Designing a minibinder against an aspartate carbamoyltransferase regulatory chain

A tryptophan on a helix, next to an open β-strand edge, is the landmark of this site. The target is the regulatory chain of aspartate carbamoyltransferase from the DPANN group, possibly just one domain of it, and the binder has 63 residues. All structures and binding effects here are computed, not measured, and may be mistaken.

Target sequence: MTDDEKIIGYIENGIVIDHIPQGRVWQIVELLHLNDPMRYEGGIFSLGDGYESRKVGKKGILKVEGVSLRKNDIDLVALVAKEATISEIENGRIKQKYDAEIPEVLDGVVNCPNLNCITNDETQRVMSKIYSGDDLFMCHYCRSEFGEDKIKFLGGK

Starting binder: FDRPVRTLDTPEAEVELYVDNPDLAPSELIELPFETSAGLLPIPVPSPEATDVRFELIIRYRP

Modelled complex:
Amino acid sequence: MTDDEKIIGYIENGIVIDHIPQGRVWQIVELLHLNDPMRYEGGIFSLGDGYESRKVGKKGILKVEGVSLRKNDIDLVALVAKEATISEIENGRIKQKYDAEIPEVLDGVVNCPNLNCITNDETQRVMSKIYSGDDLFMCHYCRSEFGEDKIKFLGGK
Amino acid sequence: FDRPVRTLDTPEAEVELYVDNPDLAPSELIELPFETSAGLLPIPVPSPEATDVRFELIIRYRP
Repeated sequence: MTDDEKIIGYIENGIVIDHIPQGRVWQIVELLHLNDPMRYEGGIFSLGDGYESRKVGKKGILKVEGVSLRKNDIDLVALVAKEATISEIENGRIKQKYDAEIPEVLDGVVNCPNLNCITNDETQRVMSKIYSGDDLFMCHYCRSEFGEDKIKFLGGK
Repeated sequence: FDRPVRTLDTPEAEVELYVDNPDLAPSELIELPFETSAGLLPIPVPSPEATDVRFELIIRYRP
């Protein structure tokens, strides 16, 4: 029996995100707005941390039942938990399972760190567009390049 | 886990926190701001630096 089968046995319809690096669970709360009731009506979210993992020592697990995550929400998880495994569950079965992958283009997910960027000017109302490469990110508008250490998420301020 | 160490019941959601060490010191906790219709309500949760703690936070949003 795999770890996926153990996780799936506890939800009927939803998403399981496994192998979240320890200490990243609260970033997930901020990024997915799990503390905002206007975002999710009727869903059940279970966030655990400190579980044993053979590969990384300790891990977090997020279970989401009764609601669907948007593509932008899934993109946020990939930025925080690069090695995470995402399992989409339907009727108690794995509908799809994949490793989290950072999309090449991030629309409205990540703030540009350049305070002079048009996307940081609230009067312009321009959504961010960030390109993702090998350990490097670049803003579409101001062409600033930055590393993962400069990433600020739009929902988790 | 037998019982939550903290519960929060609001019009928006029911929140339960379970930890394997119910006697965590205040220095081992951080405040998670939980949004309600009445404003931000801080929920004390284990710090990410408390690596010896296993916990589960359950949020049940009301329809």

The binder's fifth strand pairs with the target's edge: Phe55, Leu57, Ile59 and Tyr61 make backbone hydrogen bonds to target Asp49, Leu47, Phe45 and Gly43, respectively. Binder Ile30, Val45, Pro46, Pro48, Phe55 and Leu57 gather around the tryptophan, target Trp26, while binder residues 33 to 35 meet the target loop at Asn35. Mutations always refer to the binder, and each variant is made from and compared with the reference, the best design up to that point.

1. L41R puts a positive charge on the fourth strand, where Leu41 has no lasting contact with the target. The variant is predicted to perform like the reference, which stays. Arg41 also finds no partner, probably explaining the indifference.

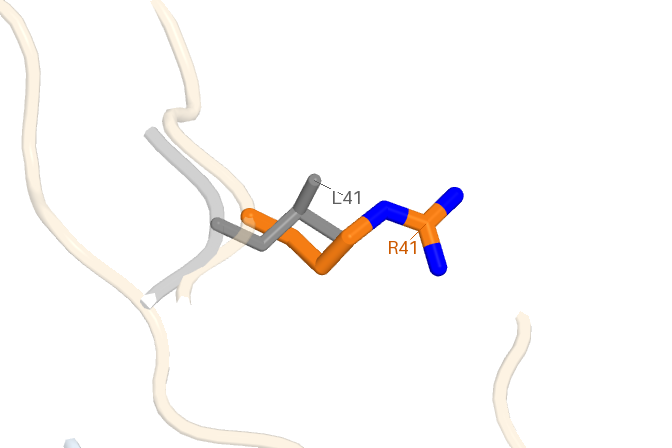
L41R, with no target residue near enough to draw; close-ups show old side chains in gray, new ones in orange and target residues in blue. These views use one predicted model apiece and draw its polar contacts as dashes; the text follows the consensus of the predictions, so the two can differ.

2. D9V removes a negative charge from the first strand, where Asp9 lies clear of the interface. Predicted binding is steady, and the mutation is not kept. Valine suits strands, but it too stays out of the target's reach.

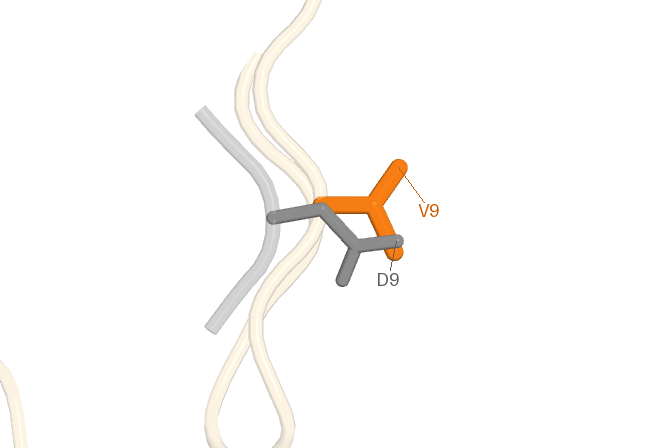
D9V, with no target residue close enough to show.

3. E35L+E56P replaces two glutamates. Glu35 shares a backbone hydrogen bond with target Asn35 and rests against the like-charged Asp36; Glu56 hydrogen-bonds to target Ser46 and touches Gly48. The pair compromises predicted affinity and is dropped. No reliable bound arrangement emerges. Proline lacks an amide hydrogen and could distort the pairing strand, although the leucine cannot be cleared of blame.

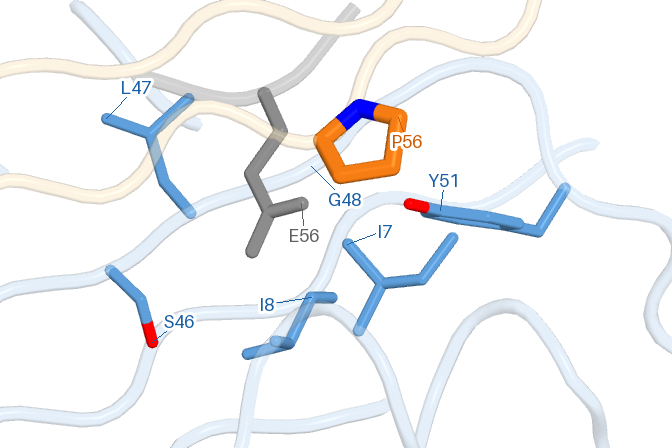
E56P near target Ile7, Ile8, Ser46, Leu47, Gly48 and Tyr51.

4. R54L changes the loop arginine that lies against target Gly50 and Tyr51. In the model this variant matches the reference and is not adopted. Leu54 keeps both contacts, and binder Asp52 gains a salt bridge to target Lys58. A nonpolar surface seems enough to do the arginine's job here.

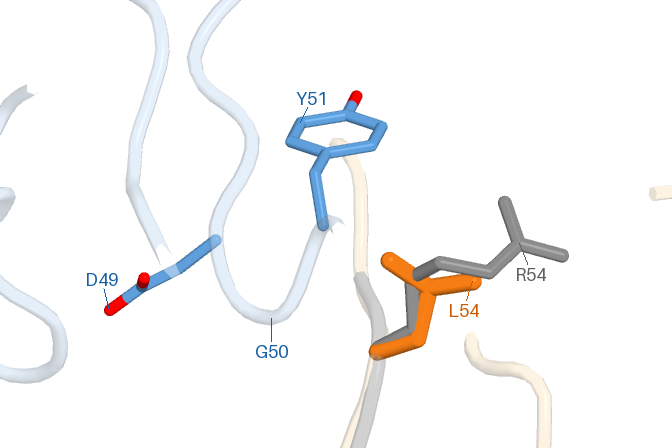
R54L beside target Asp49, Gly50 and Tyr51.

5. L32M+V45I alters Leu32, which grazes target Trp26 and Val29, and Val45, which sits against Trp26. Computed binding holds level, so the reference stands. Met32 engages both residues more fully and Ile45 keeps its contact, but binder Pro46, Phe55 and Leu57 lose their interactions with Trp26. Gains and losses around the ring may cancel.

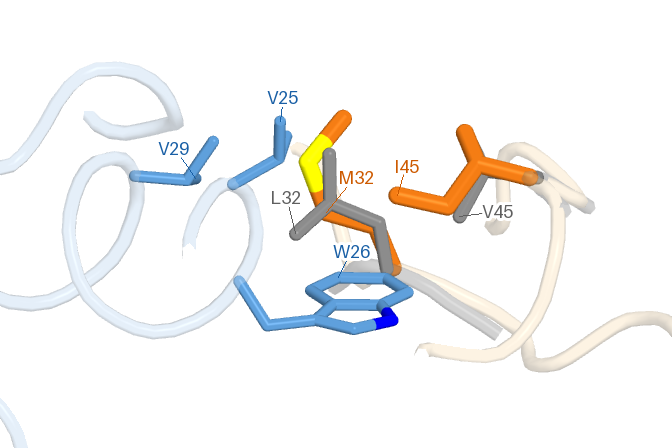
L32M+V45I around target Val25, Trp26 and Val29.

6. R54F offers an aromatic ring in place of the arginine against target Gly50 and Tyr51. The mutation spares predicted affinity but is not carried forward. Phe54 touches the same residues, suggesting that a ring adds little to what arginine or leucine provides.

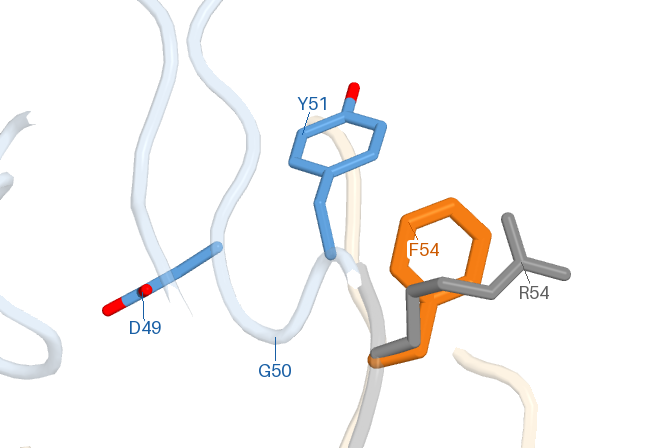
R54F beside target Asp49, Gly50 and Tyr51.

7. I59M changes a pairing-strand residue that touches target Leu34 and bonds to the Phe45 backbone. The variant is expected to bind about as well as the reference, which remains. Met59 preserves the backbone bond and leans on Phe45 instead of Leu34, while binder Tyr61 loses hold of target Asp36. This hydrophobic patch apparently accepts either shape.

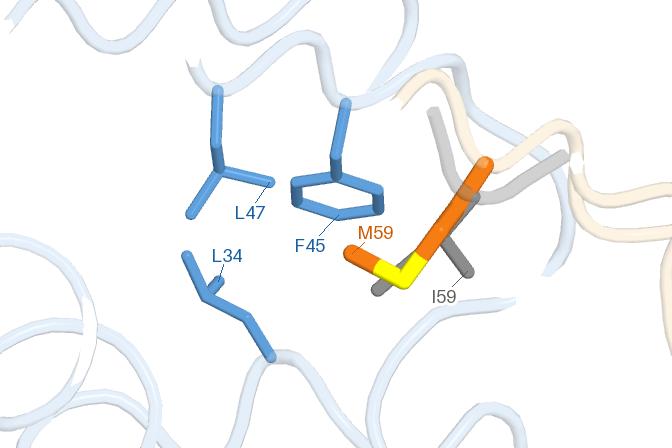
I59M among target Leu34, Phe45 and Leu47.

8. P33V replaces a third-strand proline whose backbone hydrogen-bonds to target Asn35. Predicted binding is higher, and this variant becomes the reference. Val33 keeps the bond. Elsewhere, binder Thr51 switches its backbone hydrogen bond from target Gln22 to Lys58, and Glu35 eases away from target Asp36. Valine favors strand geometry far more than proline does, so the gain may come from a better-formed backbone.

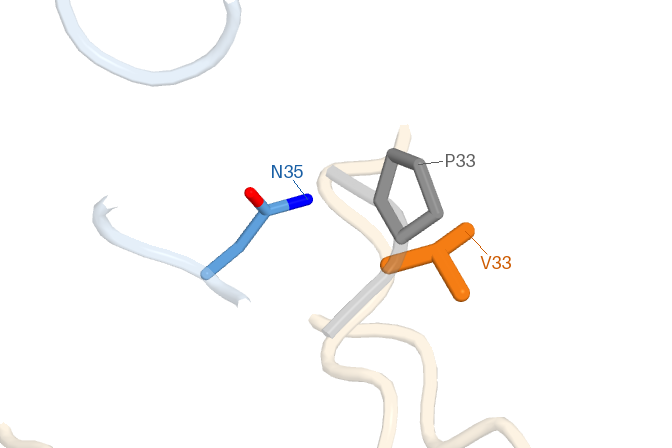
P33V next to target Asn35.

9. P46W+P63A replaces Pro46, whose backbone hydrogen-bonds to target Trp26, and the terminal Pro63, which brushes target Glu41 and Gly42. The pair weakens predicted affinity and is discarded. Both new residues keep the old contacts, but binder Tyr61 lets go of target Asp36, and Thr51 returns from Lys58 to Gln22. The large ring earns no new contact, and losing proline may loosen the strand, though neither mutation is isolated.

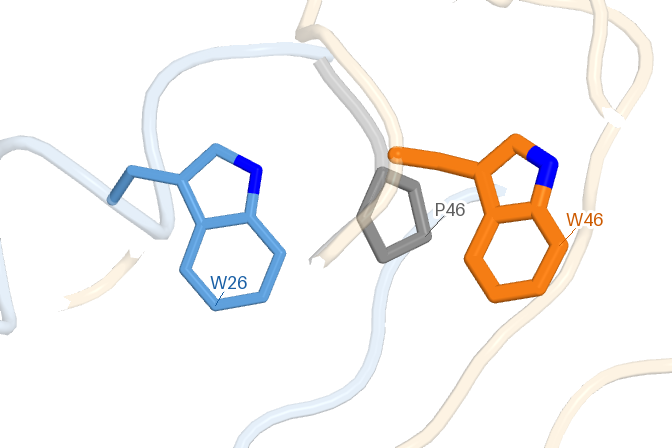
P46W next to target Trp26.

10. I43L+E56D changes Ile43, which is off the interface, and shortens Glu56, the partner of target Ser46. The variant is modelled as equal to the reference and is set aside. Asp56 now lies against target Ile7 and Ile8, hydrogen-bonding to their backbone and to Tyr51; binder Ile58 also reaches Ile7. Leu43 touches nothing. More contacts need not mean a better design, perhaps because polar groups must give up water to make them.

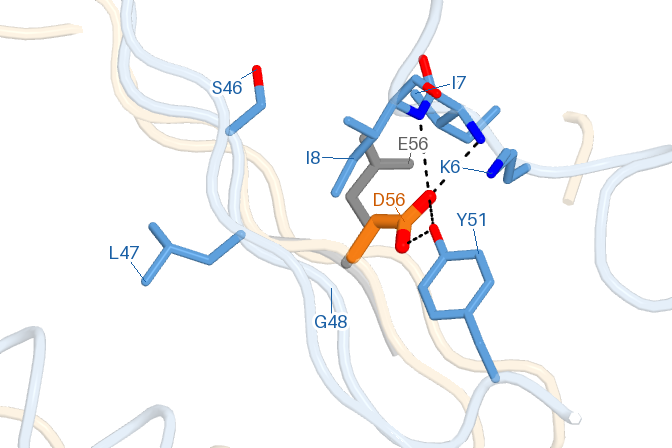
E56D with target Lys6, Ile7, Ile8, Ser46, Leu47, Gly48 and Tyr51.

11. L32H+P46E makes two positions polar. In the reference, Leu32 touches target Trp26, Val29 and Asn35, and Pro46 bonds to Trp26. Predicted binding is lower, and the pair is rejected. Neither new residue holds the target, and binder Ile30 leaves Trp26 while Val33 and Phe34 leave Asn35. Polar groups probably suit this largely hydrophobic surface poorly.

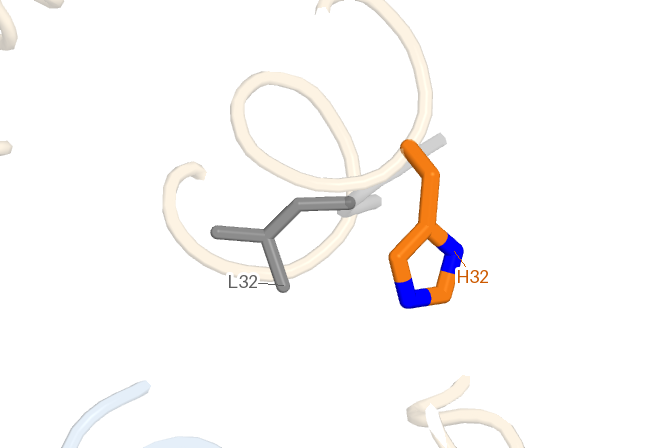
L32H, with the old binder overlaid on the new pose and no target residue near enough to draw.

12. I58H+Y61L changes Ile58, which skims target residues 44 to 46, and Tyr61. Besides pairing with Gly43, the tyrosine hydrogen-bonds to the backbone of target Leu34 and Asp36 and nestles among Asp36, Pro37, Tyr40, Gly42 and Phe45. The mutations reduce predicted affinity and are not kept. The binder shifts, and its Ile30 and Val45 leave Trp26. His58 reaches target Ile8 and bonds to Ser46, but Leu61 holds only Gly43 and Phe45. Losing the tyrosine's ring and hydroxyl is the likelier cause.

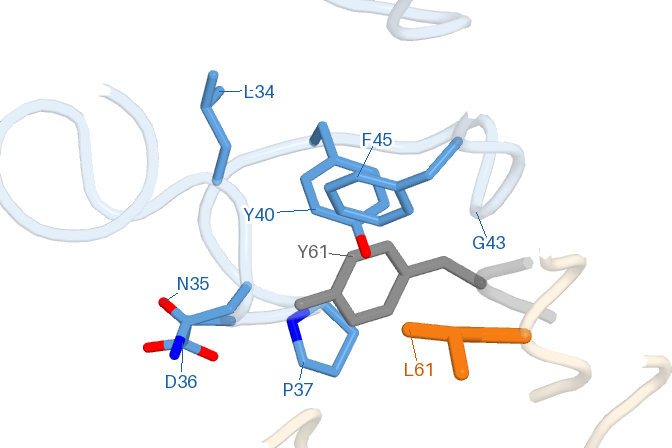
Y61L with target Leu34, Asn35, Asp36, Pro37, Tyr40, Gly43 and Phe45.

13. F1M+E56D combines a change at Phe1, which makes no persistent contact, with shortening of the glutamate bonded to target Ser46. The variant is predicted to outperform the reference and takes its place. Asp56 hydrogen-bonds to target Tyr51, Met1 just grazes that tyrosine, and binder Thr51 regains its bond to Gln22. Since E56D brought no gain alongside I43L, the aspartate cannot simply take the credit; Met1 or the combination may matter.

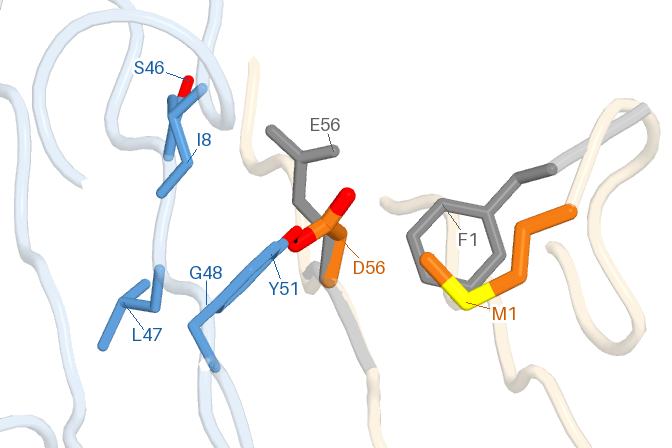
F1M+E56D near target Ile8, Ser46, Leu47, Gly48 and Tyr51.

14. A50Y+F55H changes Ala50, in glancing contact with target Gln22, and Phe55, which lies against target Val25, Trp26 and Asp49. Computed binding falls, and the reference is retained. Tyr50 finds no partner. His55 keeps the backbone bond to Asp49 but loses the side-chain packing, and binder Ile30 and Val45 slip off Trp26. A smaller, polar ring is plausibly a poor filler for this hydrophobic corner.

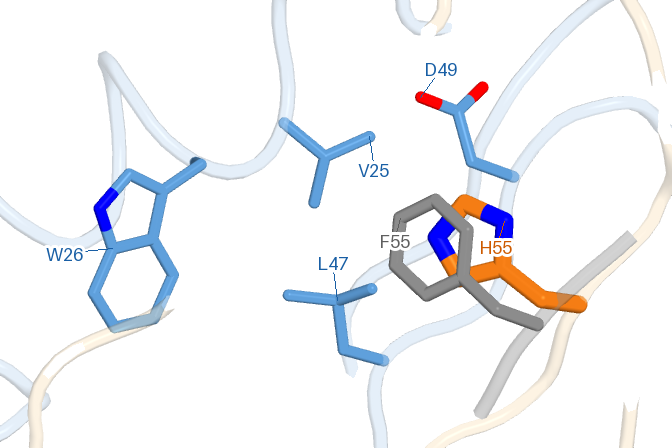
F55H with target Val25, Trp26, Leu47 and Asp49.

15. P63N replaces the terminal proline at the fringe of target Glu41 and Gly42. The mutation leaves predicted affinity about unchanged and is not adopted. Asn63 is just as loosely engaged, and binder Arg62 loses its backbone bond to Gly42, suggesting that this tip of the strand contributes little.

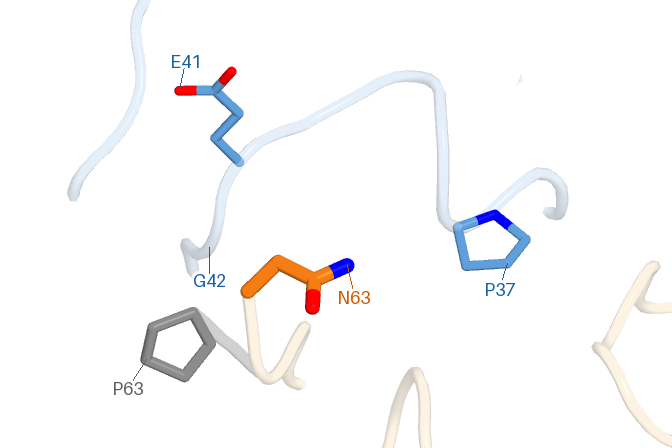
P63N near target Pro37, Glu41 and Gly42.

16. E35P+P42R changes Glu35, backbone-bonded to target Asn35 and close to the acidic Asp36, and Pro42, which is away from the target. The variant is predicted to beat the reference and replaces it. Pro35 gives up the bond but settles against target Pro37, while Arg42 makes no contact. Binder Leu32 moves from Trp26 to Asn35, and Ile59 leaves target Leu34. Relief of charge repulsion and the new packing could explain the gain, although Arg42 may help indirectly.

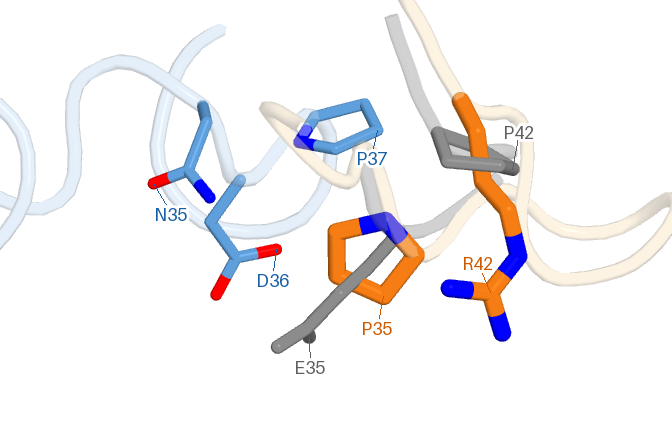
E35P+P42R with target Asn35, Asp36 and Pro37.

17. I30V+Y61F trims a methyl group from Ile30, which touches target Trp26, and the hydroxyl from Tyr61, which bonds to the Leu34 and Asp36 backbone. Expected binding is lower, so neither is kept. Val30 no longer reaches Trp26, and binder Val45 also comes away. Phe61 retains Tyr40, Gly42 and Gly43 but loses the hydroxyl's bonds and the rest of the pocket. Both small deletions may be costly.

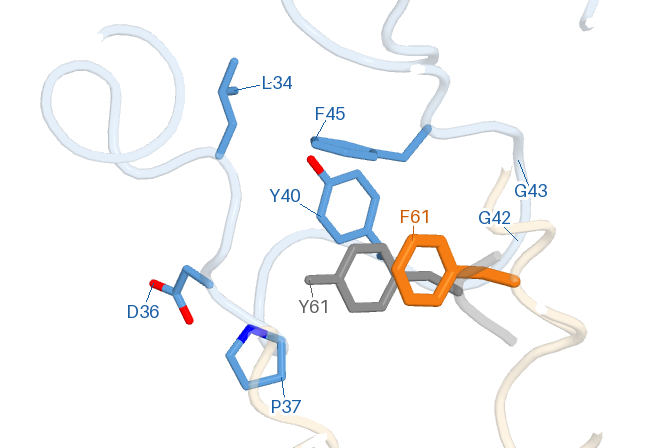
Y61F with target Leu34, Asp36, Pro37, Tyr40, Gly42, Gly43 and Phe45.

18. V45I+R54W enlarges Val45, against target Trp26, and Arg54, which touches Gly50 and Tyr51 and now hydrogen-bonds to the latter. The pair sharply compromises predicted affinity and is dropped. Ile45 and binder Ile30 lose Trp26, and Trp54 keeps only Gly50. Earlier references tolerated Ile45 (with Met32) and leucine or phenylalanine at 54, so tryptophan's bulk, the lost hydrogen bond or the changed background may be responsible.

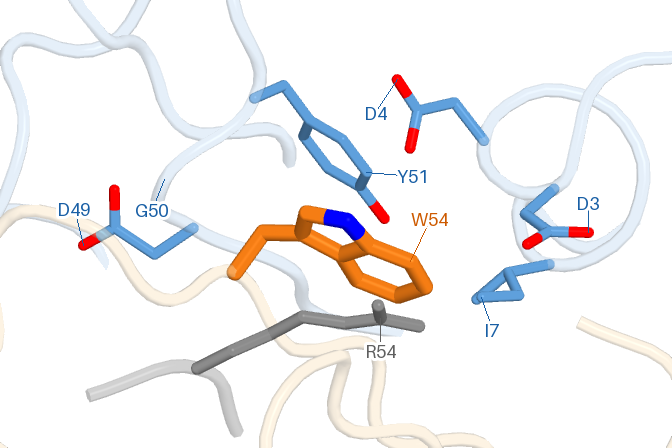
R54W near target Asp3, Asp4, Ile7, Asp49, Gly50 and Tyr51.

19. D52S+V53A shrinks two loop residues with only marginal contacts, Asp52 to target Lys58 and Val53 to Gln22, Asp49 and Gly50. The variant is predicted to fall far below the reference and is discarded. Ser52 still brushes Lys58 and Ala53 only Gly50, while binder Ile30 loses Trp26 and Val33 its bond to Asn35. The local contacts do not explain so large a drop; the loop may help position the pairing strand.

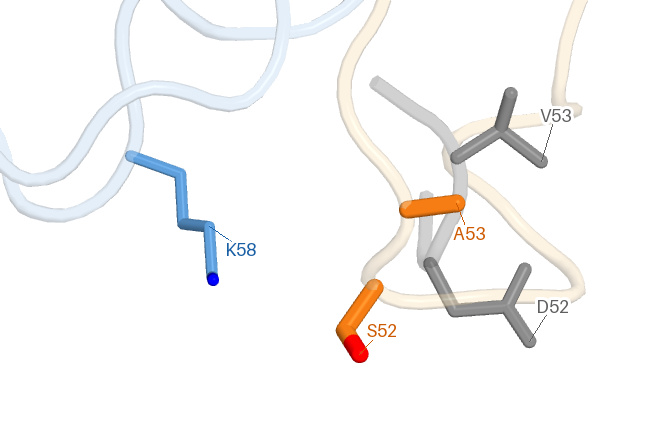
D52S+V53A near target Lys58.

The best design overall is variant 16, carrying F1M+P33V+E35P+P42R+E56D. It is predicted to bind far better than the starting binder, with a confidently modelled interface.

Final binder: MDRPVRTLDTPEAEVELYVDNPDLAPSELIELVFPTSAGLLRIPVPSPEATDVRFDLIIRYRP

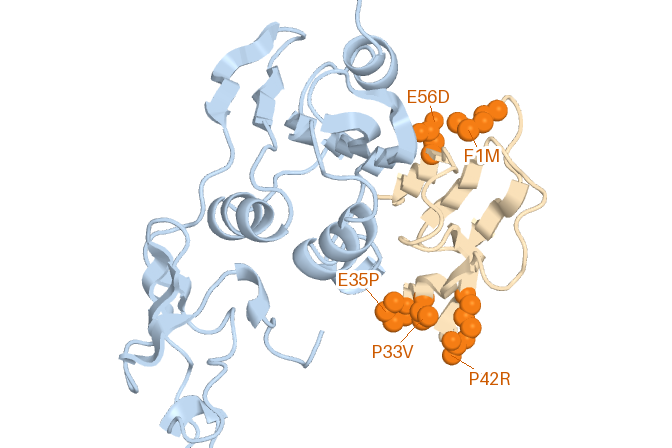
The final complex, with the target in pale blue, the binder in pale orange and side chains that differ from the start as orange spheres.

The predictions favor a binder that pairs an unbroken strand with target Gly43 to Asp49 and is secured at both ends. At one end they favor tyrosine at binder position 61, its ring in the pocket by target Pro37 and Tyr40 and its hydroxyl on the loop backbone. At the other they favor nonpolar residues around target Trp26: Ile30, Val45, Pro46, Pro48, Phe55 and Leu57. Along the target's Asn35 loop, the preferred set is a hydrophobic residue at 32, valine at 33 and proline at 35, with no acid facing Asp36. Arg54 and Asp56 supply hydrogen bonds to target Tyr51, while positions 9, 41, 59 and 63 tolerate the substitutions tried.

The changes to avoid all come from paired mutations, so each is a suspect only: proline within the pairing strand, polar residues around Trp26, a shorter side chain at 30, loss of the tyrosine at 61, tryptophan at 46 or 54, and trimming the loop at 52 and 53.